The target was 2,4-dihydroxyhept-2-ene-1,7-dioic acid aldolase, from bacteria.

Target sequence: MADLRGARPMQTEATVATQHGALYIKKLCRHFGHKVPVQRADNKARIEFPFGDCRIVVDDNHVHFTMTVAAPDDLSRAEQVVADHFVRMATHDQPQVVWNRSRS

Starting nanobody (numbered sequentially): QVKLQQSGGGLVQPGGSLRLSCAASESILRGYVVGWYRQAPGNQRELVATIGTNGRAVYADSVKGRFTISRDNAKNTVYLQMNNLEPGDTAVYYCNLDNFGIGGPEIDYWGQGTQVTVSS

The two are predicted to dock like this:
């Protein structure tokens, strides 16, 4: 019998449709860069939260979030923090963030 | 109202050690990420270290291996142990509690600042 049933997810991802992704990620990185380590290069960014690692890829029509959390109980916190701040900065088109969880 | 009282700074020679303390006036530490930041004259405030509610710590590259952040929720106190200090560590150090907007508005509190001077 596999012990993997009921395992709690430690990774989540979202793909957000927007043509303003570069602007929104610049704002997000500036906000969190005052608080936690942030690396930004080209179309990619990484935000190192105490509760998890957030990696971002931007293309012309989407923003792709991938987060891996330190503990399963932090997953909801990580999703809420990133999505709430992203939506606050997304003033041009009010995009929706839908998370899809998986084991990491 | 929450107050953060800092202590433990001072003048030290290169290679020396200091331990900074930051005590919260109320039992709120469990709900907050704790951070230490520093600001040298003429520079922007920069992150030194953070420690999450789960105890996971993240450090700026410039202090990794030399500084250790910790929290004692029972005493409502956070610490920064600074070892092998260098002149470049000279700054005013600030402790910070930040809820990152969890469950409501984004709320943070700052300590008053503690001077650390590393000079031969």
């Amino acid at each position: 019998m596999a012990d993997l049933r009921g395992a709690r997810p430690m990774q989540t991802e979202a793909t957000v449709a927007t043509q303003h992704g570069a602007l929104y990620i610049k704002k997000l990185c500036r906000h969190f860069g005052h608080k936690v380590p942030v690396q930004r290069a080209d179309n990619k960014a990484r935000i190192e939260f105490p509760f998890g690692d957030c990696r971002i890829v931007v293309d012309d029509n989407h923003v792709h979030f991938t987060m891996t959390v330190a503990a399963p109980d932090d997953l909801s916190r990580a999703e809420q923090v990133v999505a709430d701040h992203f939506v606050r900065m997304a003033t041009h088109d009010q995009p929706q963030v839908v998370w899809n969880r998986s084991r990491s | 109202q929450v107050k953060l009282q800092q202590s433990g700074g001072g003048l030290v020679q290169p290679g020396g050690s200091l331990r900074l303390s930051c005590a919260a006036s109320e039992s709120i530490l469990r709900g907050y990420v704790v951070g230490w930041y520093r600001q040298a004259p003429g520079n922007q405030r920069e992150l030194v270290a953070t420690i999450g509610t789960n105890g996971r710590a993240v450090y700026a590259d410039s202090v990794k291996g030399r500084f250790t952040i910790s929290r004692d929720n029972a005493k409502n106190t956070v610490y920064l142990q600074m070892n092998n200090l260098e002149p470049g560590d000279t700054a005013v150090y600030y402790c910070n509690l930040d809820n990152f907007g969890i469950g409501g508005p984004e709320i943070d509190y700052w300590g008053q600042g503690t001077q650390v001077t590393v000079s031969s």

All structures and binding effects below were predicted, and none were measured.

## Mutant 1: I102S

In the starting template, the binder's CDR3 residue Ile102 rested against target helix residues Arg77, Gln80 and Val81. The substitution was predicted to be neutral and was not kept. Serine retained only the Arg77 contact, suggesting that hydrophobic bulk was dispensable here.

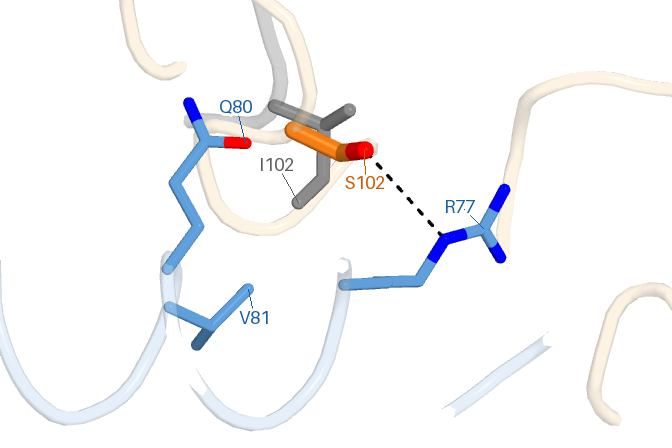
I102S near Arg77, Gln80 and Val81, with the old side chain gray, the new one orange and target residues blue. Here and below, any dashes link polar atoms that lie close in one sampled model; the text follows the consensus of the predictions, so the two can differ.

## Mutant 2: E106G

Glu106 in CDR3 hydrogen-bonded to the target's His31 and His85 and formed a salt bridge with its Lys35. The mutant underperformed in silico and could not be placed reliably. Glycine removed the carboxylate and may also have loosened the loop.

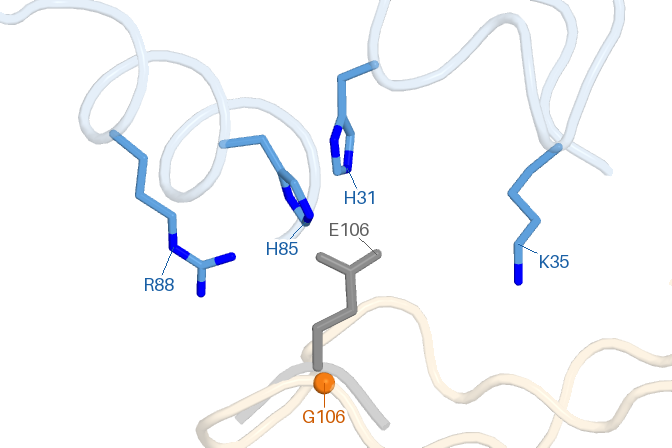
E106G with target His31, Lys35, His85 and Arg88.

## Mutant 3: N54S+D98F+I102S

Asn54 in CDR2 hydrogen-bonded to target Asp74, Asp98 in CDR3 paired with target Lys35, and Ile102 lay against the Arg77 helix.

The calculation favored this combination, which became the template. Ser102 hydrogen-bonded to target Asp84 and the Gln80 backbone, Phe98 leaned on Lys35, and Ser54 only grazed the surface. The binder's Asn96 and Phe100 backbone gained hydrogen bonds to Lys35 and His85, respectively, while Glu106 lost its polar contacts. Since I102S alone had been neutral, the gain probably required at least one of the other substitutions.

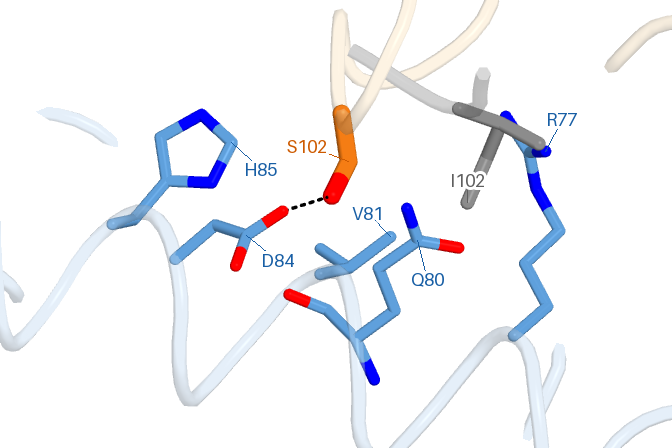
I102S with target Arg77, Gln80, Val81, Asp84 and His85.

## Mutant 4: N96Y+F100Y

Both positions were in CDR3: Asn96 hydrogen-bonded to target Lys35, and Phe100 sat among target Phe32, Val36, Phe49, Pro50, Phe51 and Val81. The pair ranked far worse, with no dependable binding mode. That hydrophobic pocket may not accommodate a hydroxyl, although crowding at 96 could also have been responsible.

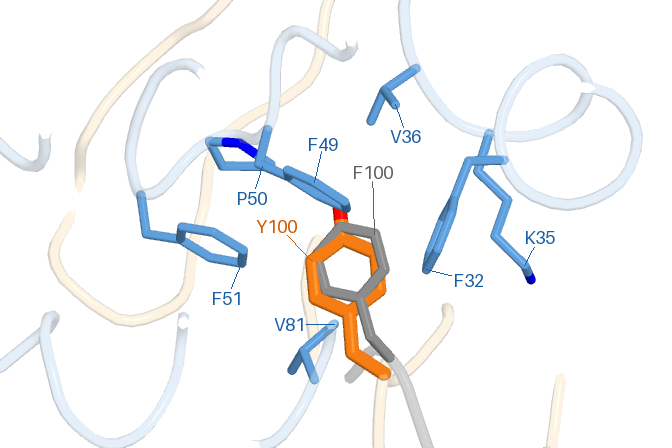
F100Y amid target Phe32, Lys35, Val36, Phe49, Pro50, Phe51 and Val81.

## Mutant 5: T53E

Thr53 in CDR2 only brushed target Asp74. Glutamate ranked about the same, leaving the template unchanged. It formed a salt bridge with target Arg77, but desolvation and the nearby Asp74 may have cancelled the benefit.

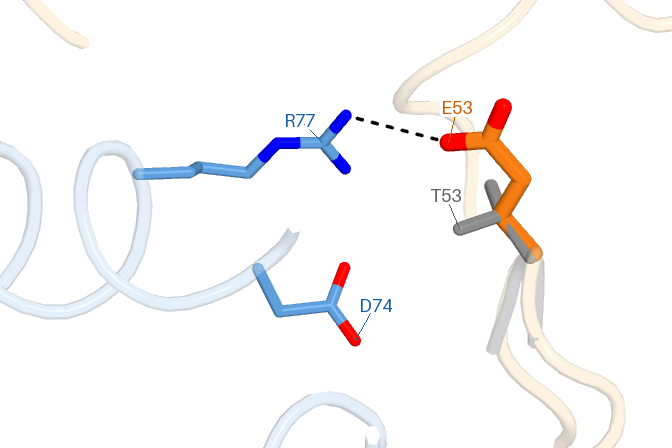
T53E beside target Asp74 and Arg77.

## Mutant 6: G52A+R56K+S102T

In CDR2, Gly52 skimmed target Pro50, while Arg56 hydrogen-bonded to the target's Phe49 backbone and contacted its Pro50, Gly52 and Ala70. Ser102 bonded to target Gln80 and Asp84.

These conservative substitutions were strongly disfavored by the calculation, and the complex became uncertain. Losing arginine's flat guanidinium group was one plausible cause, but either added methyl group could have interfered.

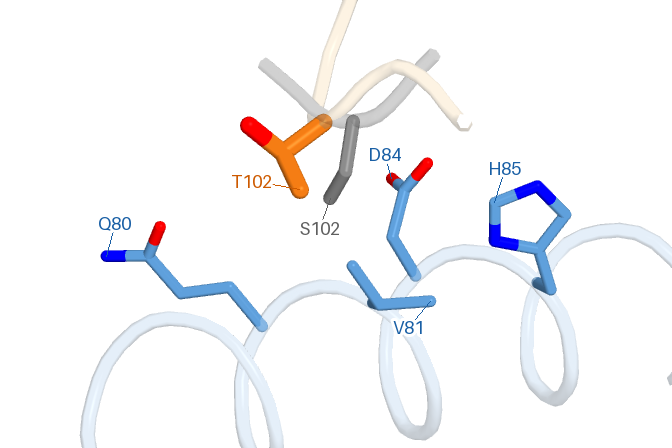
S102T with target Gln80, Val81, Asp84 and His85.

## Mutant 7: R56Y+V58M

Arg56 held the target's Phe49 backbone, and Val58, also in CDR2, contacted target Pro37. The mutant underperformed badly in silico and had no trustworthy placement. Tyrosine may have been unable to reproduce arginine's hydrogen bond, or methionine may have been too long.

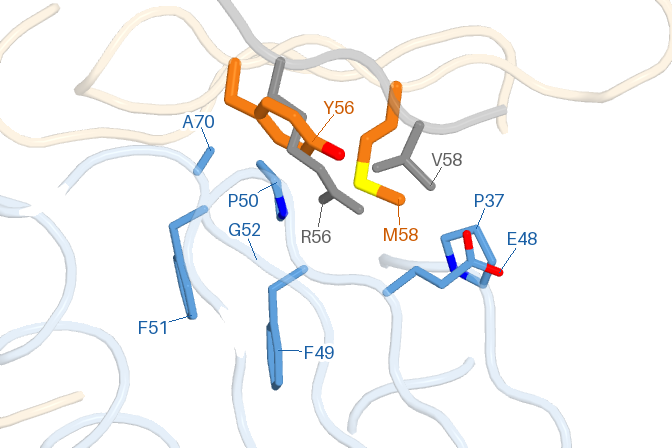
R56Y+V58M near target Pro37, Glu48, Phe49, Pro50 and Ala70.

## Mutant 8: V58L+Y59Q

Val58 sat against target Pro37, which its neighbor Tyr59 hardly reached. The pair was predicted to be highly deleterious, leaving the binder's position unresolved. Leucine may have fitted poorly in valine's place, or Tyr59 may have supported the nanobody's own structure.

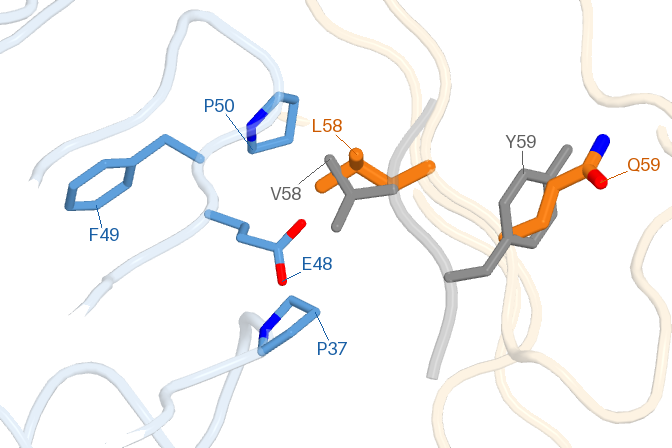
V58L+Y59Q near target Pro37, Glu48, Phe49 and Pro50.

## Mutant 9: F100Q

Phe100 filled the target's hydrophobic pocket, and its backbone bonded to target His85. Glutamine ranked far worse, and no reliable complex emerged. This single substitution isolated the importance of position 100, where a polar amide was probably a poor replacement for a buried ring.

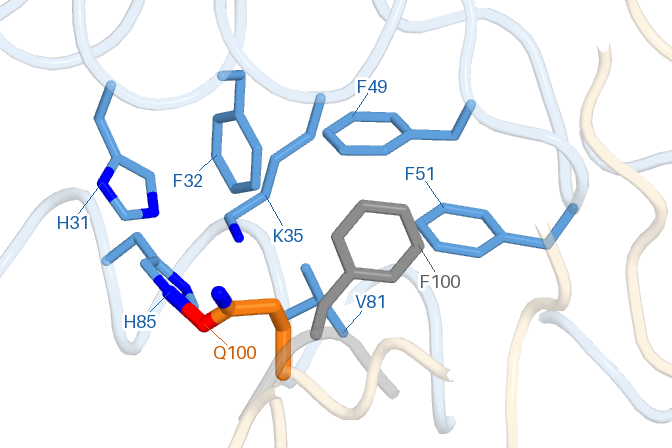
F100Q with target Phe32, Phe49, Phe51, Val81 and His85.

## Mutant 10: G31S+I51L

Gly31 in CDR1 had no persistent target contact, and Ile51 in CDR2 only grazed target Pro50. This mutant outperformed the template in silico and replaced it.

Neither position gained contacts, but the binder's Thr53 and Ser54 now hydrogen-bonded to target Arg77 and Asp74, respectively. The effect was probably indirect, through loop positioning, and could not be assigned to either substitution.

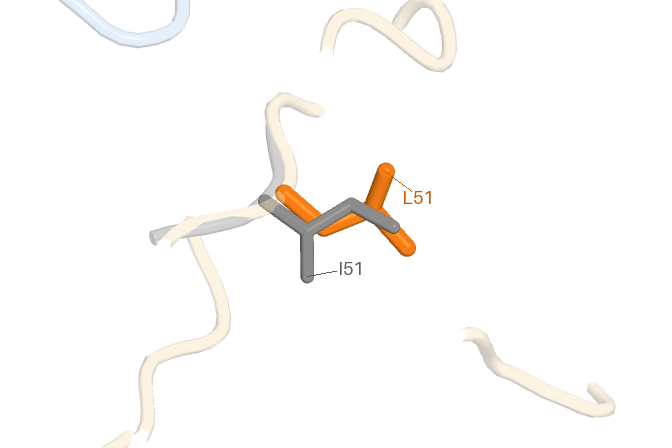
I51L, with no target residue close enough to be drawn.

## Mutant 11: G52I+S54Y+S102Q

The binder's Gly52 lay at the edge of target Pro50, while Ser54 and Ser102 hydrogen-bonded to target Asp74 and Asp84. The calculation strongly disfavored the mutant.

Ile52 reached target Pro37 and Glu48, Tyr54 met Ala70, and Gln102 bonded to Gln80. However, the binder shifted, and its framework residues Tyr37 and Leu47 lost their respective contacts with target Lys35 and Pro37. The added bulk probably displaced it.

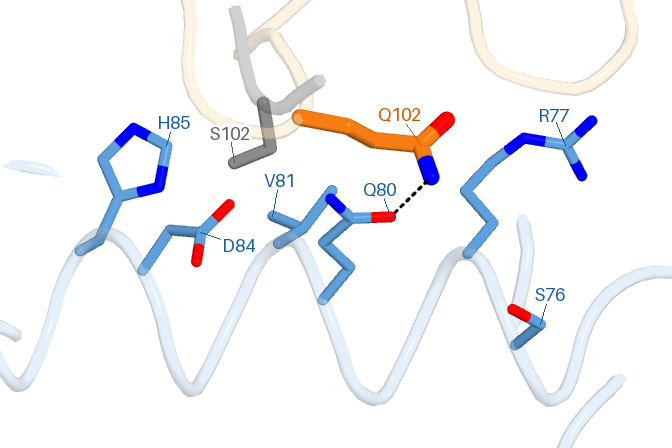
S102Q with target Arg77, Gln80, Val81, Asp84 and His85.

## Mutant 12: S31Q+N96I+F100L

Ser31 made no steady contact, Asn96 bonded to target Lys35, and Phe100 occupied the pocket. The mutant ranked much worse and could not be positioned with confidence. Leucine is hydrophobic but may have underfilled the pocket, though the other substitutions confounded that reading.

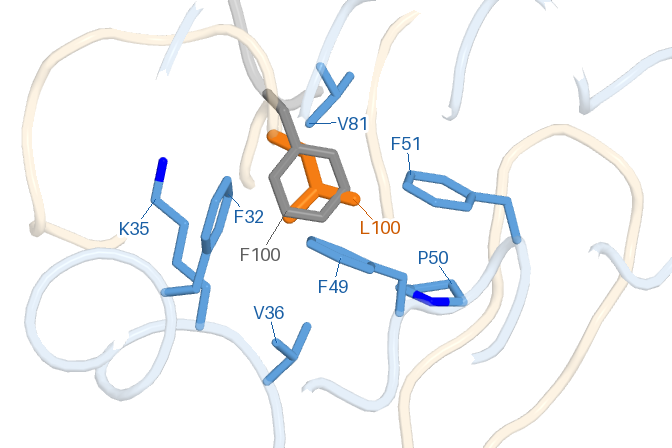
F100L amid target Phe32, Val36, Phe49, Pro50, Phe51 and Val81.

## Mutant 13: T53R+F100R

Thr53 hydrogen-bonded to target Arg77, and Phe100 lay among nonpolar target side chains. Introducing both arginines was predicted to be severely deleterious, with no credible binding mode. Burying a charge at 100 was the likely problem, perhaps compounded by repulsion between Arg53 and target Arg77.

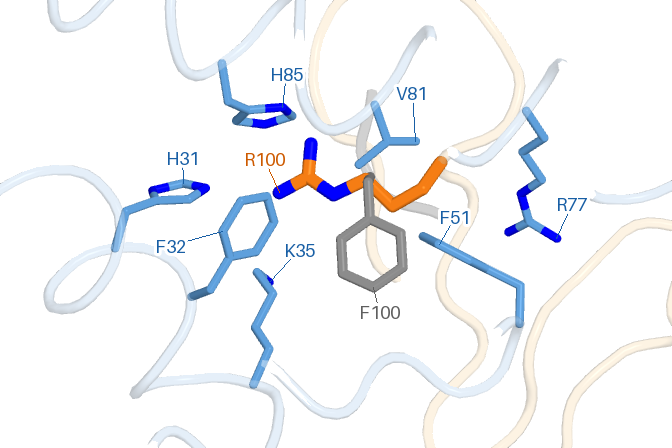
F100R with target Phe32, Lys35, Phe51, Arg77 and Val81.

## Mutant 14: T50W+N96Q+F100V

Thr50 in CDR2 lightly touched target Lys35 and Pro50, Asn96 bonded to Lys35, and Phe100 filled the pocket. The mutant underperformed by a wide margin in silico, and its placement was unreliable. Valine probably left a cavity, and tryptophan may have crowded the interface.

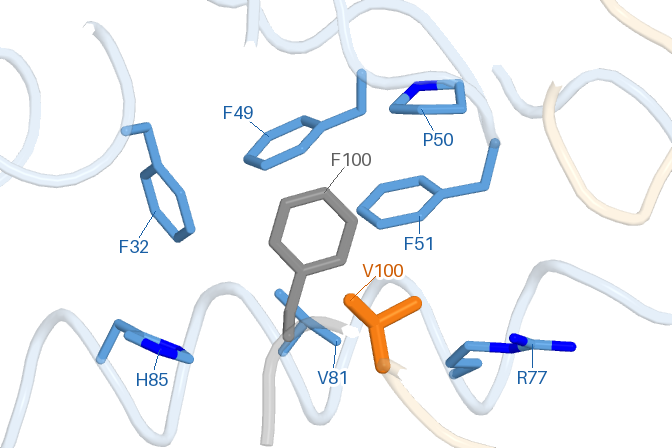
F100V laid onto the earlier design's pose, near target Phe32, Phe49, Phe51 and Val81.

## Mutant 15: L51Y+S54M

Leu51 had marginal contact with target Pro50, and Ser54 bonded to target Asp74. The pair ranked far worse. Tyr51 found no steady partner, Met54 lay against target Gly52 and Asp53, and the binder moved, again breaking the framework contacts with target Lys35 and Pro37. Larger side chains may have distorted CDR2.

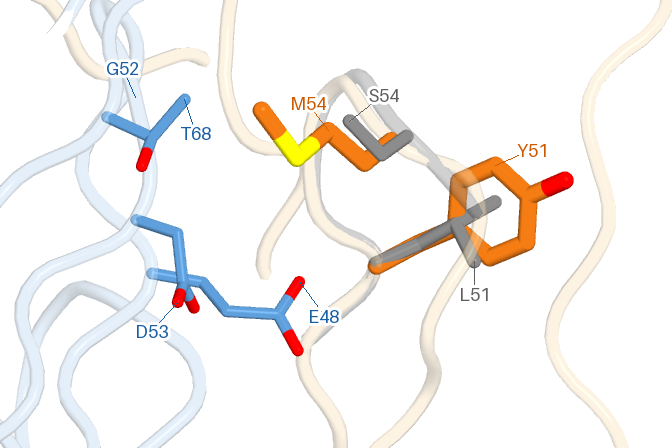
S54M+L51Y with the old binder laid onto the new pose, near target Glu48, Gly52, Asp53 and Thr68.

## Mutant 16: S54G+S102T

The two serines hydrogen-bonded to target Asp74 and Asp84. Replacing them was strongly disfavored by the calculation. Gly54 lost contact, and Thr102 stayed against the helix without serine's hydrogen bond.

Glu106 regained target His31 and His85, but Phe100 lost its contacts with target Val36 and His85. The missing serine bonds and a less well seated Phe100 may have outweighed the gains.

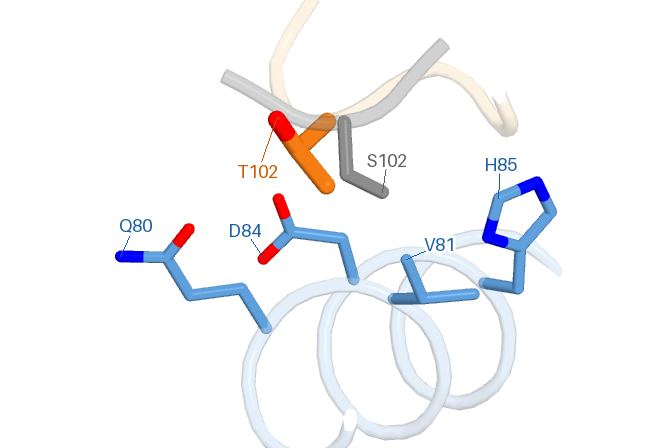
S102T beside target Gln80, Val81, Asp84 and His85.

## Mutant 17: L51Y+T53V+F98I

Leu51 grazed target Pro50, Thr53 bonded to target Arg77, and Phe98 rested on target Lys35. The combination was predicted to be highly deleterious.

Ile98 kept the lysine contact, but Tyr51 had no steady partner, and the hydrogen bonds from positions 53 and 96 disappeared. L51Y was shared with mutant 15, making it a suspect, although it was never tested alone.

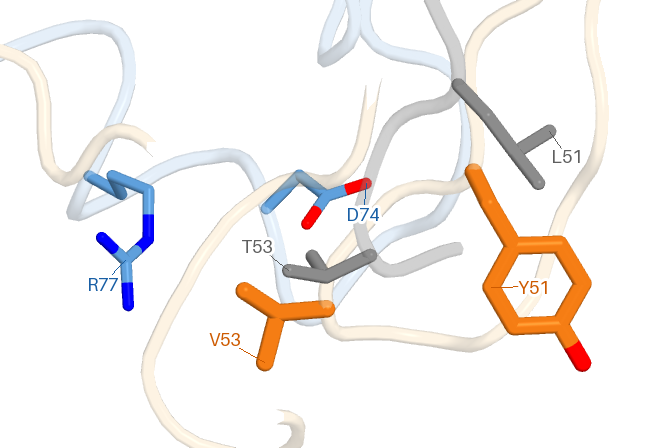
T53V+L51Y near target Asp74 and Arg77.

## Mutant 18: F98T

Phe98 lay against target Lys35. Threonine ranked better and was carried into the template.

Thr98 only brushed target Lys35 and Arg77. Meanwhile, Phe100 gained contact with Lys35, Thr50 settled against target Pro50, and Ser102 bonded to target Gln80. Hydrogen bonds from Thr53, Asn96 and the Phe100 backbone were lost, so the contacts did not clearly explain the gain. The smaller side chain may have let its neighbors settle closer.

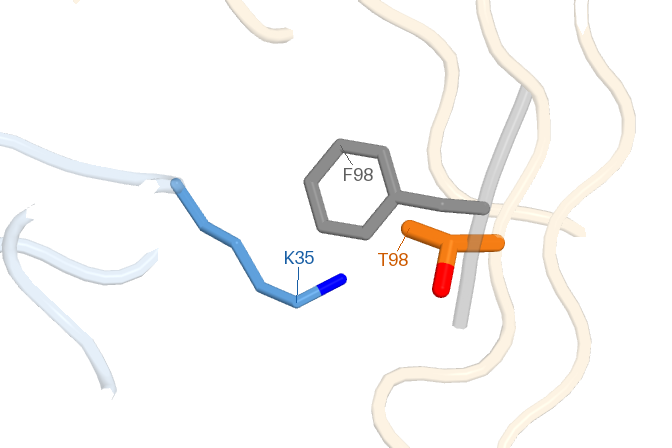
F98T beside target Lys35.

## Mutant 19: V58A

Val58 still contacted target Pro37. Alanine underperformed sharply in silico and no longer held that contact, probably because it was too short. Together with the methionine and leucine mutants, which each carried another substitution, this suggested a narrow size preference.

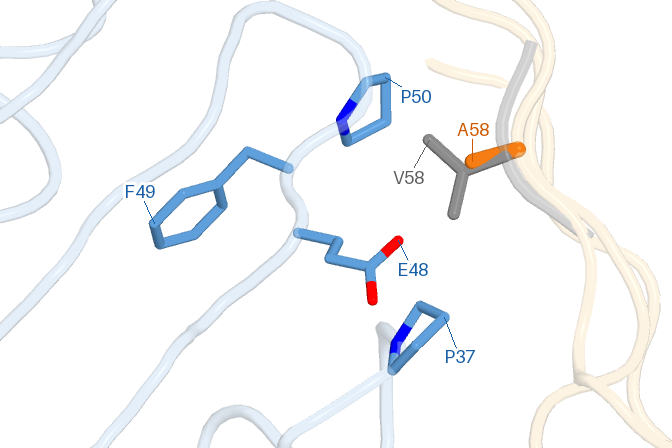
V58A near target Pro37, Glu48, Phe49 and Pro50.

## What the predictions favored

The best design was mutant 18, carrying G31S+I51L+N54S+D98T+I102S relative to the start. It ranked far better than the starting nanobody and had a confidently predicted interface.

Final sequence: QVKLQQSGGGLVQPGGSLRLSCAASESILRSYVVGWYRQAPGNQRELVATLGTSGRAVYADSVKGRFTISRDNAKNTVYLQMNNLEPGDTAVYYCNLTNFGSGGPEIDYWGQGTQVTVSS

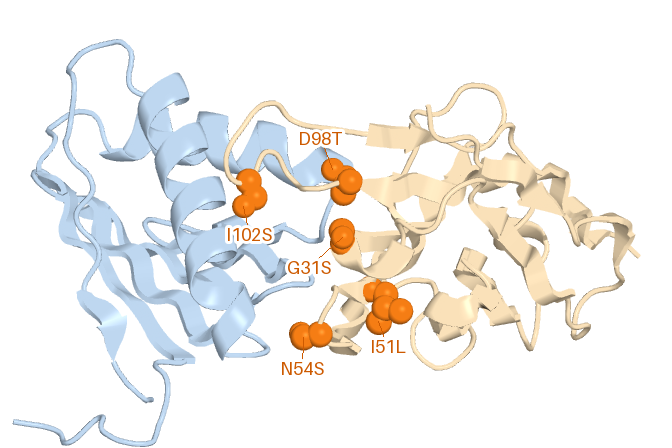
The final complex, with the target pale blue, the binder pale orange and side chains that differ from the start as orange spheres.

Above all, the predictions favored phenylalanine at binder position 100, in the pocket lined by target Phe32, Val36, Phe49, Pro50, Phe51 and Val81. They also favored Val58 against target Pro37. Arg56 on the target's Phe49 backbone appeared worth keeping, though it was never changed alone.

Binder residues Val33 and Thr50 covered target Pro50, while framework Tyr37 and Leu47 held the stretch from target Lys35 to Pro37. In the final model, acidic Glu106 and Asp108 paired with Lys35. Small polar residues suited positions 54, 98 and 102, with Ser54 bonding to target Asp74 and Ser102 to target Gln80.

The calculations argued against replacing Phe100, shrinking Val58 or stripping the Glu106 side chain. Combinations that added bulk at binder positions 50, 51, 52 or 54 were also disfavored, and a new salt bridge from position 53 brought no predicted benefit.